The surface this binder covers is a largely nonpolar patch, formed mainly by helices and edged with arginines and polar side chains, on the small subunit of an archaeal 3-isopropylmalate dehydratase. The binder is a 63-residue miniprotein that lays two helices across it. All structures and outcomes here are a model's predictions, plausible but untested by experiment.

Target sequence: MARAWKFGDDIDTDVIIPGRYLVINDPGELAHHIFEGIRPEFARDVRPGDLVVGGSNFGCGSSREHAPLAIRGAGVAAVVARSFARIFFRNAVNIGLTVLVCAEVDRISDGDSLELDLGAGIIRNLTSGEAYQTTPLPPFLREIVEVGGLVNYTKKQVGTA

Starting binder: MTREEFKQKLKEIVEAVRKAQGPLGSIERSLREERLLIEYFSKLIDELFDEFEKERKEKNGNQ

The binder's first helix runs past target F140, L141 and F89. Its second passes target R86, R90 and N94, then follows the helix carrying L150, T154 and V158. Each mutant is compared with the working design, the best so far, which is initially the starting binder.

## Mutant 1: K9E

Binder K9, in the first helix, rests against target F140. In what direction, if any, would K9E move predicted binding?

Sharply downward. The model cannot place this mutant reliably, so its contacts are unknown. The charge reversal may be poorly tolerated in the starting sequence.

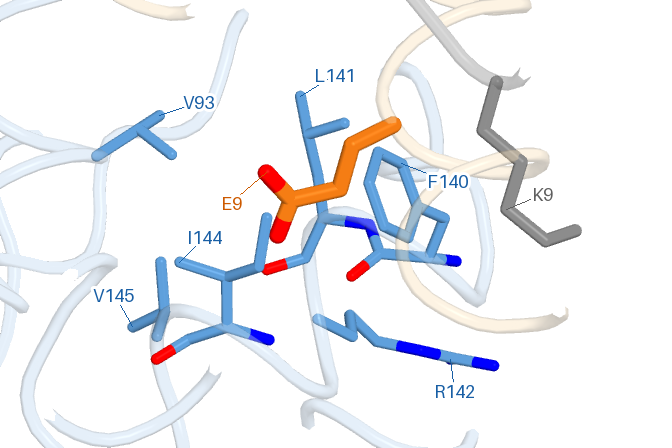
K9E overlaid on the earlier pose near target F140, L141 and R142, with the old side chain gray, the new one orange and target residues blue. Throughout, dashed lines are the polar contacts of just the one model drawn; the text follows the consensus of the predictions, so the two can differ.

## Mutant 2: L24I

Binder L24 sits in the loop between the helices, without lasting target contact. Does L24I improve predicted recognition?

No, it is essentially unaffected, and the change is not kept. I24 only grazes target R86, so reshaping this nonpolar side chain probably adds little.

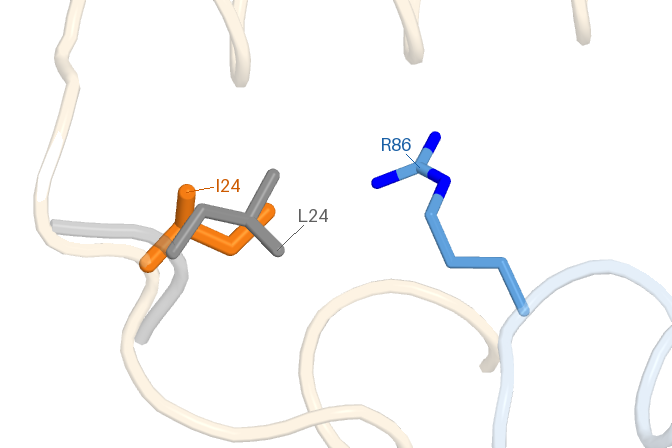
L24I beside target R86.

## Mutant 3: S26A

Binder S26, in the same loop, also has no consistent partner on the target. What is the expected affinity change for S26A?

A decrease, with no dependable placement of the binder. Contacts do not explain it, though the serine hydroxyl might help shape the loop.

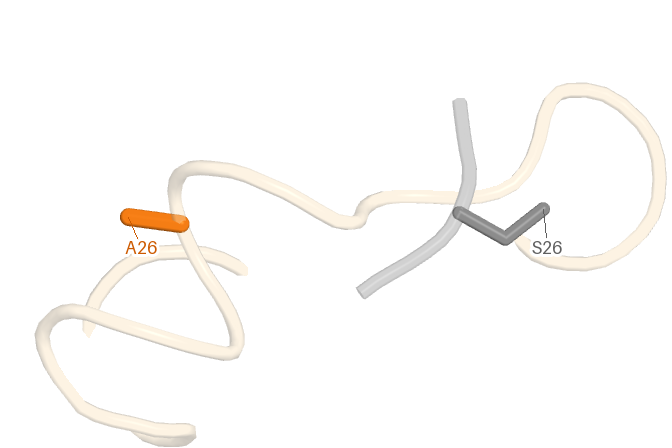
S26A overlaid on the earlier pose, with no target residue close enough to draw.

## Mutant 4: I13Y and R56K

Binder I13, in the first helix, lies against target F140 and L141. Binder R56, late in the second, touches T160 and hydrogen-bonds to the V158 backbone. Is a mutant with I13Y and R56K predicted to bind more tightly or more loosely than the working design?

More loosely. Y13 reaches additional residues, including V93 and I144, and hydrogen-bonds to N94 and the R90 backbone, while binder Y40 loses its own bond to N94. K56 keeps the backbone bond but leaves T160. The tyrosine may disturb its neighbors, but neither change can be blamed alone.

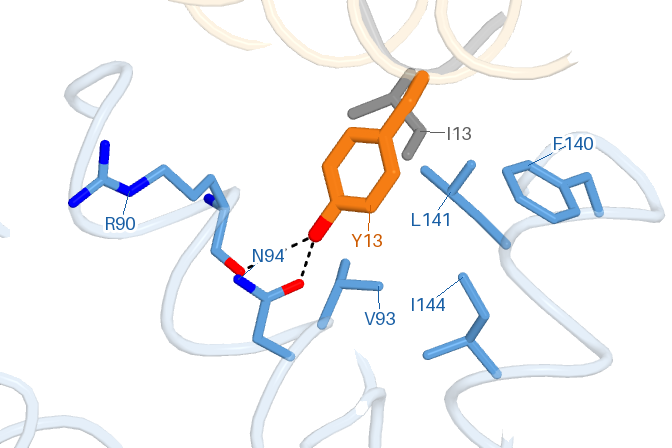
I13Y among target R90, V93, N94, F140, L141 and I144.

## Mutant 5: F6L

Binder F6, early in the first helix, contacts target F140, L150, Y153, T154 and Q157. Briefly: F6L and predicted binding?

It improves, and F6L enters the working design. L6 retains only F140 and Y153, but binder L10 now meets F140 and L150, and I13 reaches P138, while a few other contacts fade. The smaller side chain probably lets the helix settle differently against the patch.

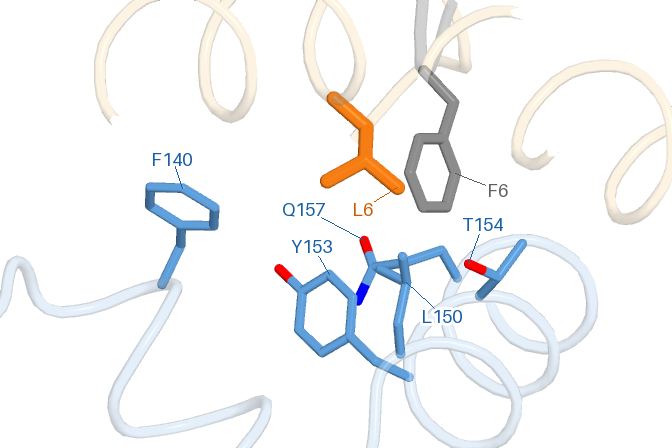
F6L with target F140, L150, Y153, T154 and Q157.

## Mutant 6: V14L

Binder V14, in the first helix, just brushes target F89. Which way, if any, would V14L move computed binding?

Far downward, and the binder's position becomes uncertain. The longer side chain may not fit the present packing, though no contacts are available to confirm this.

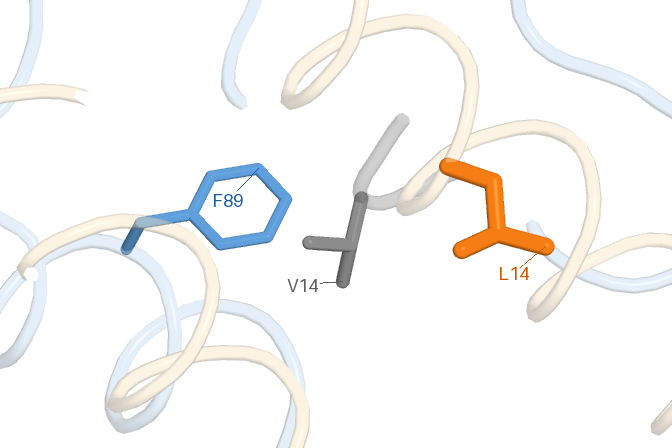
V14L overlaid on the earlier pose beside target F89.

## Mutant 7: I13Y and Q21E

Binder I13 now touches target P138, F140 and L141. Binder Q21, ending the first helix, contacts S83 and V101 and hydrogen-bonds to the F84 backbone. Do I13Y and Q21E together improve modelled recognition?

No, it worsens greatly, and no trustworthy arrangement emerges. Tyrosine may be too bulky here, and glutamate lacks glutamine's hydrogen-bond donor, but their effects cannot be separated.

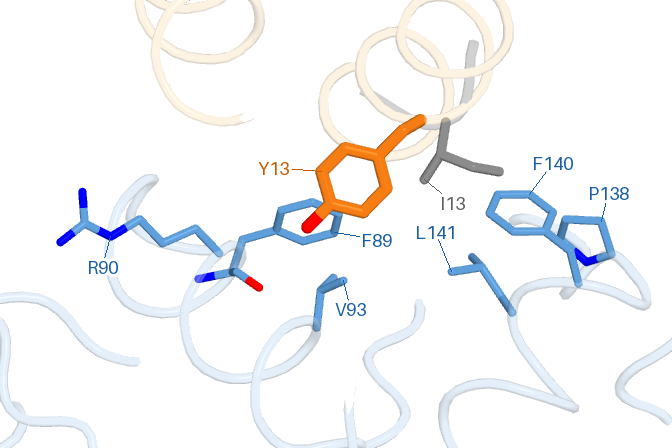
I13Y overlaid on the earlier pose near target F89, P138, F140 and L141.

## Mutant 8: L44K and L48Q

In the second helix, binder L44 lightly touches target N94 and L150, and L48 lies on V151 and T154. What is the expected affinity change for L44K with L48Q?

A large decrease, leaving the model unsure where the binder sits. Either change or both could be responsible, since each puts a polar group against a mostly nonpolar surface.

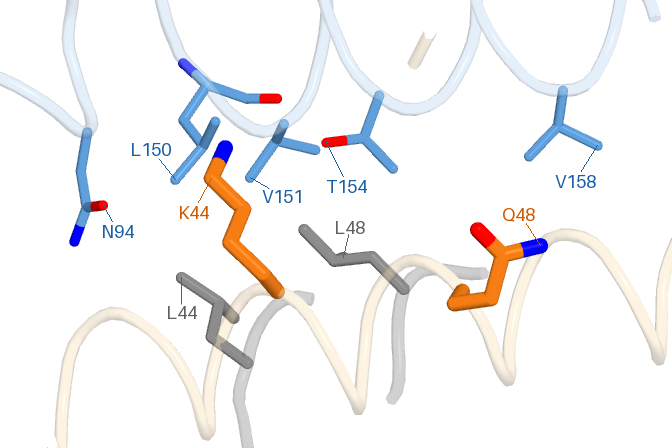
L44K and L48Q overlaid on the earlier pose near target N94, L150, V151 and T154.

## Mutant 9: L10F

Binder L10, in the first helix, contacts target F140 and L150. Would the L10F mutant be predicted to bind more tightly or more loosely than the working design?

More tightly, so L10F is carried forward. F10 keeps those partners and adds V93, L141 and I144, suggesting that the ring fills a nonpolar hollow better than leucine does. Binder L44 and L48 also settle onto L150, although I45 leaves it.

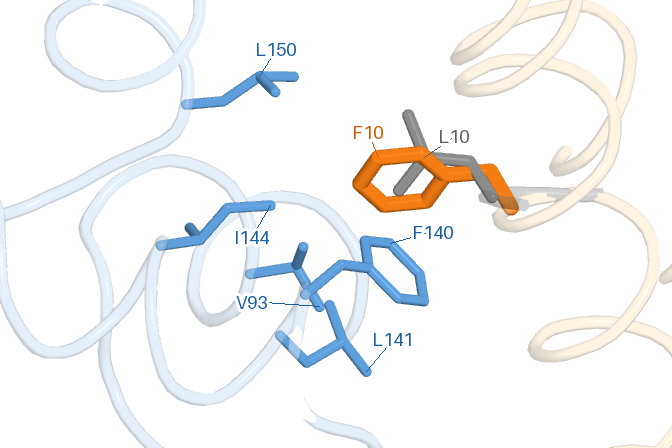
L10F among target V93, F140, L141, I144 and L150.

## Mutant 10: K9E and V14L

Binder K9 still rests on target F140, while V14 now has no regular target contact. In short: K9E with V14L, and predicted binding?

It improves, and both changes join the working design. E9 stays against F140, and L14 reaches F89. Each change alone was very damaging in an earlier design, so their value apparently depends on context, perhaps on F10 or on each other. Neither can take sole credit.

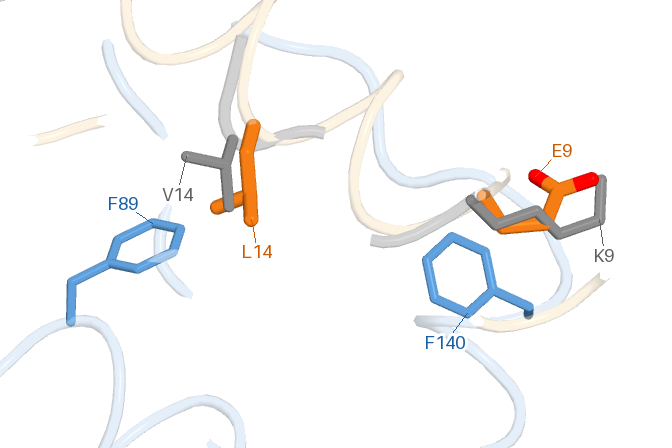
K9E and V14L with target F140 and F89.

## Mutant 11: F41Y

Binder F41, in the second helix, lies against target R90, V93 and L150. In what direction, if any, would F41Y shift predicted binding?

It stays about level, and F41 remains. Y41 hydrogen-bonds to N94 and the R90 backbone but gives up V93, and binder L37 leaves F89. The new bonds may merely offset the lost packing and the cost of taking a hydroxyl out of water.

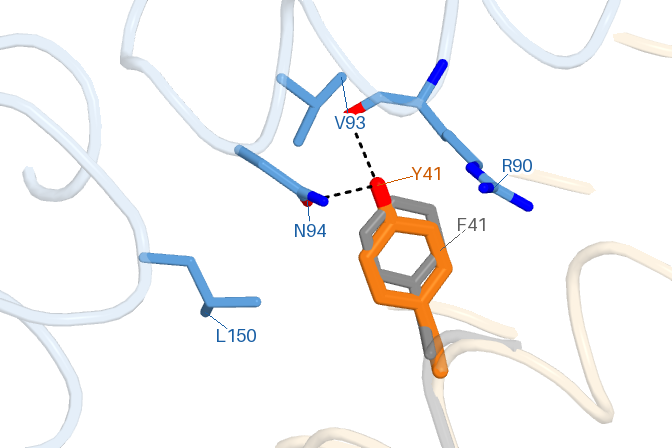
F41Y with target R90, V93, N94 and L150.

## Mutant 12: L48W

Binder L48 now contacts target L150, V151 and T154. Does L48W give better predicted recognition?

No, it is much worse, and the model finds no convincing fit. Tryptophan is probably too large for this closely packed spot between helices.

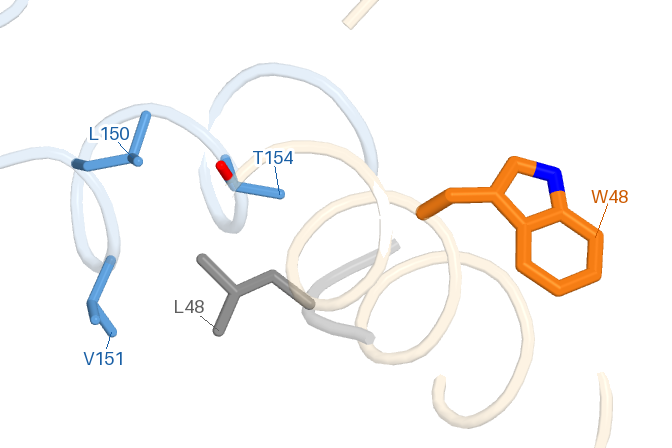
L48W overlaid on the earlier pose by target L150, V151 and T154.

## Mutant 13: L36H

Binder L36, in the second helix, leans on target R86. What affinity change is expected for L36H?

A steep decrease, with the binding geometry left in doubt. Leucine may suit the hydrocarbon part of the arginine side chain better than a polar ring does.

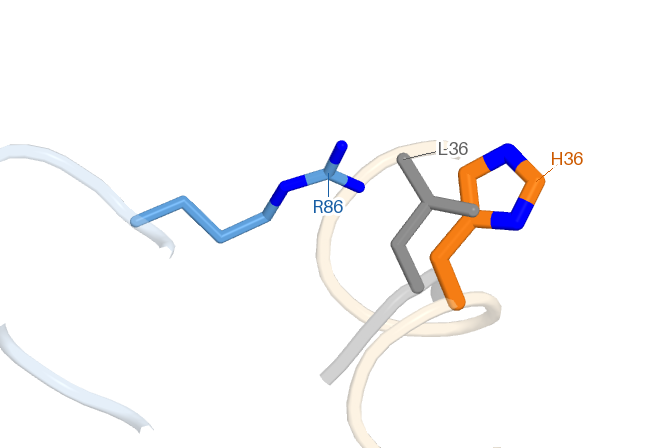
L36H beside target R86.

## Mutant 14: F49S

Binder F49, further along that helix, covers target T154 and V158. Should F49S bind more tightly or more loosely than the working design in the model?

Far more loosely, with no reliable complex. Small, polar serine presumably cannot replace the ring's nonpolar packing.

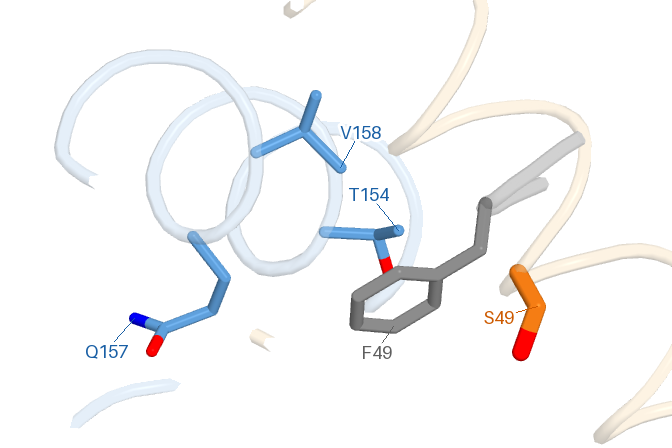
F49S overlaid on the earlier pose near target T154, Q157 and V158.

## Mutant 15: Q21L and F49Y

Binder Q21 touches target S83 and V101 and bonds to the F84 backbone, while F49 covers T154 and V158. Briefly: Q21L with F49Y, and computed binding?

It is impaired. Both new side chains keep their packing partners, but L21 cannot make the hydrogen bond, and binder A20 loses V101. The missing bond is a plausible cause, although the added hydroxyl of Y49 could contribute.

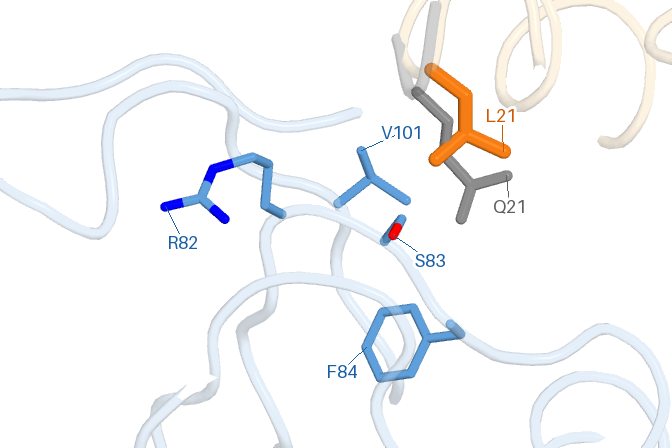
Q21L with target R82, S83, F84 and V101.

## Mutant 16: M1Y

Binder M1, just before the first helix, hydrogen-bonds through its backbone to target Q157. Where, if anywhere, would M1Y move predicted binding?

Steeply downward, and the binder is no longer placed with any certainty. Tyrosine has the same backbone groups, so the known contact does not explain the loss.

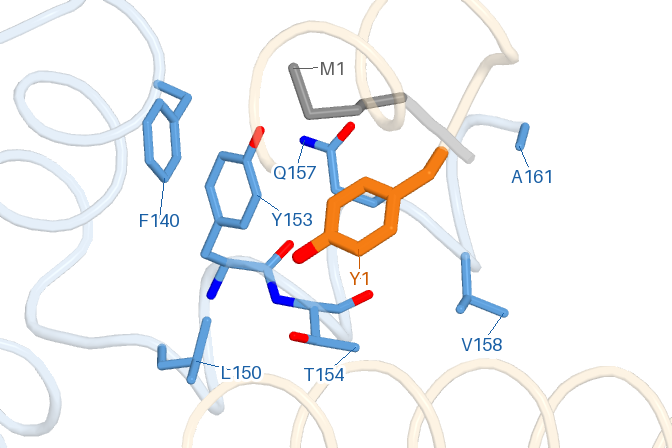
M1Y overlaid on the earlier pose near target Y153, T154, Q157 and V158.

## Mutant 17: L6F and E53G

Binder L6 contacts target F140 and Y153, and E53, in the second helix, touches V158. Do L6F and E53G improve predicted recognition?

No, it worsens markedly. Neither new residue holds a stable target contact, and binder F10 loses I144 while L48 loses L150. The restored ring may crowd F10, and glycine may loosen the helix, but the pair leaves the cause open.

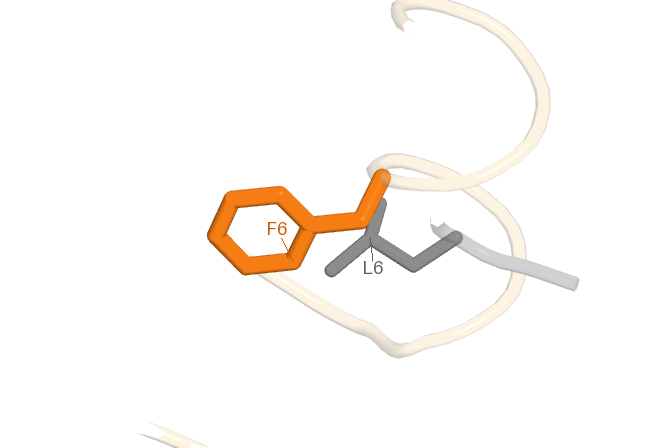
L6F with the old binder overlaid on the new pose and no target residue close enough to draw.

## Mutant 18: L44T

Binder L44 now sits against target L150. What is the expected affinity change for L44T?

A large decrease, again without a credible placement. Threonine is shorter, more polar and less favorable in helices. Together with the earlier lysine-containing mutant, this suggests that the position needs a nonpolar side chain.

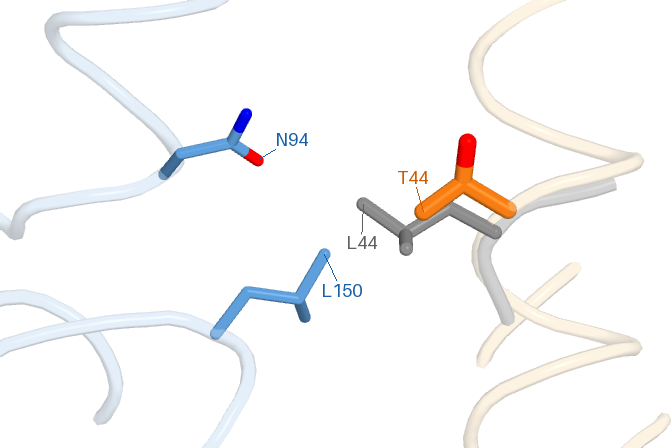
L44T overlaid on the earlier pose near target N94 and L150.

## What the target favors

The best design overall is mutant 10, which carries F6L, K9E, L10F and V14L. It is predicted to bind far better than the starting binder, with a confidently modelled interface.

Final binder: MTREELKQEFKEILEAVRKAQGPLGSIERSLREERLLIEYFSKLIDELFDEFEKERKEKNGNQ

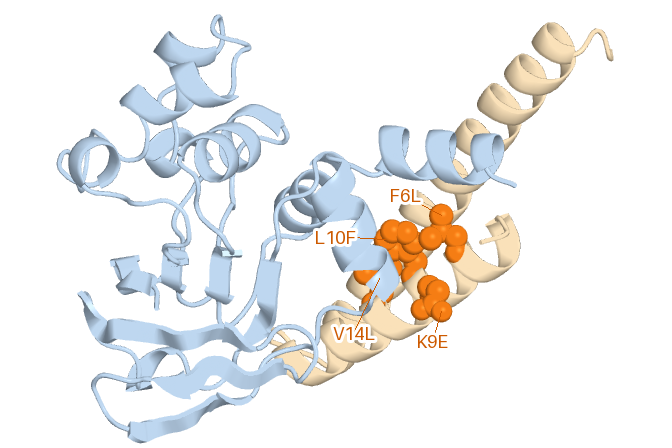
The final complex, with the target pale blue, the binder pale orange and side chains that differ from the start as orange spheres.

The predictions favor a well-fitted nonpolar center. In the first helix, that means phenylalanine at binder position 10, reaching target V93, F140, L141, I144 and L150, flanked by leucine at 6 and isoleucine at 13. L14 against target F89 and E9 against F140 are supported only as a pair, in the presence of F10.

In the second helix, the model favors leucine at 36 against target R86, leucines at 44 and 48 around L150, and phenylalanine at 49 over T154 and V158. Position 41 accepts phenylalanine or tyrosine. At the edges, the best design retains binder Q21 bonded to the target F84 backbone, E33 in a salt bridge with R86, Y40 bonded to N94, and F52 along the V151 to V158 stretch, though none of these is tested alone.

The predictions argue against polar replacements at 36, 44 and 49, oversized rings at 48 and possibly 13, tyrosine at 1 and alanine at loop position 26. Extra contacts or hydrogen bonds do not guarantee better predicted binding, so each side chain is best judged by how it fits with its neighbors.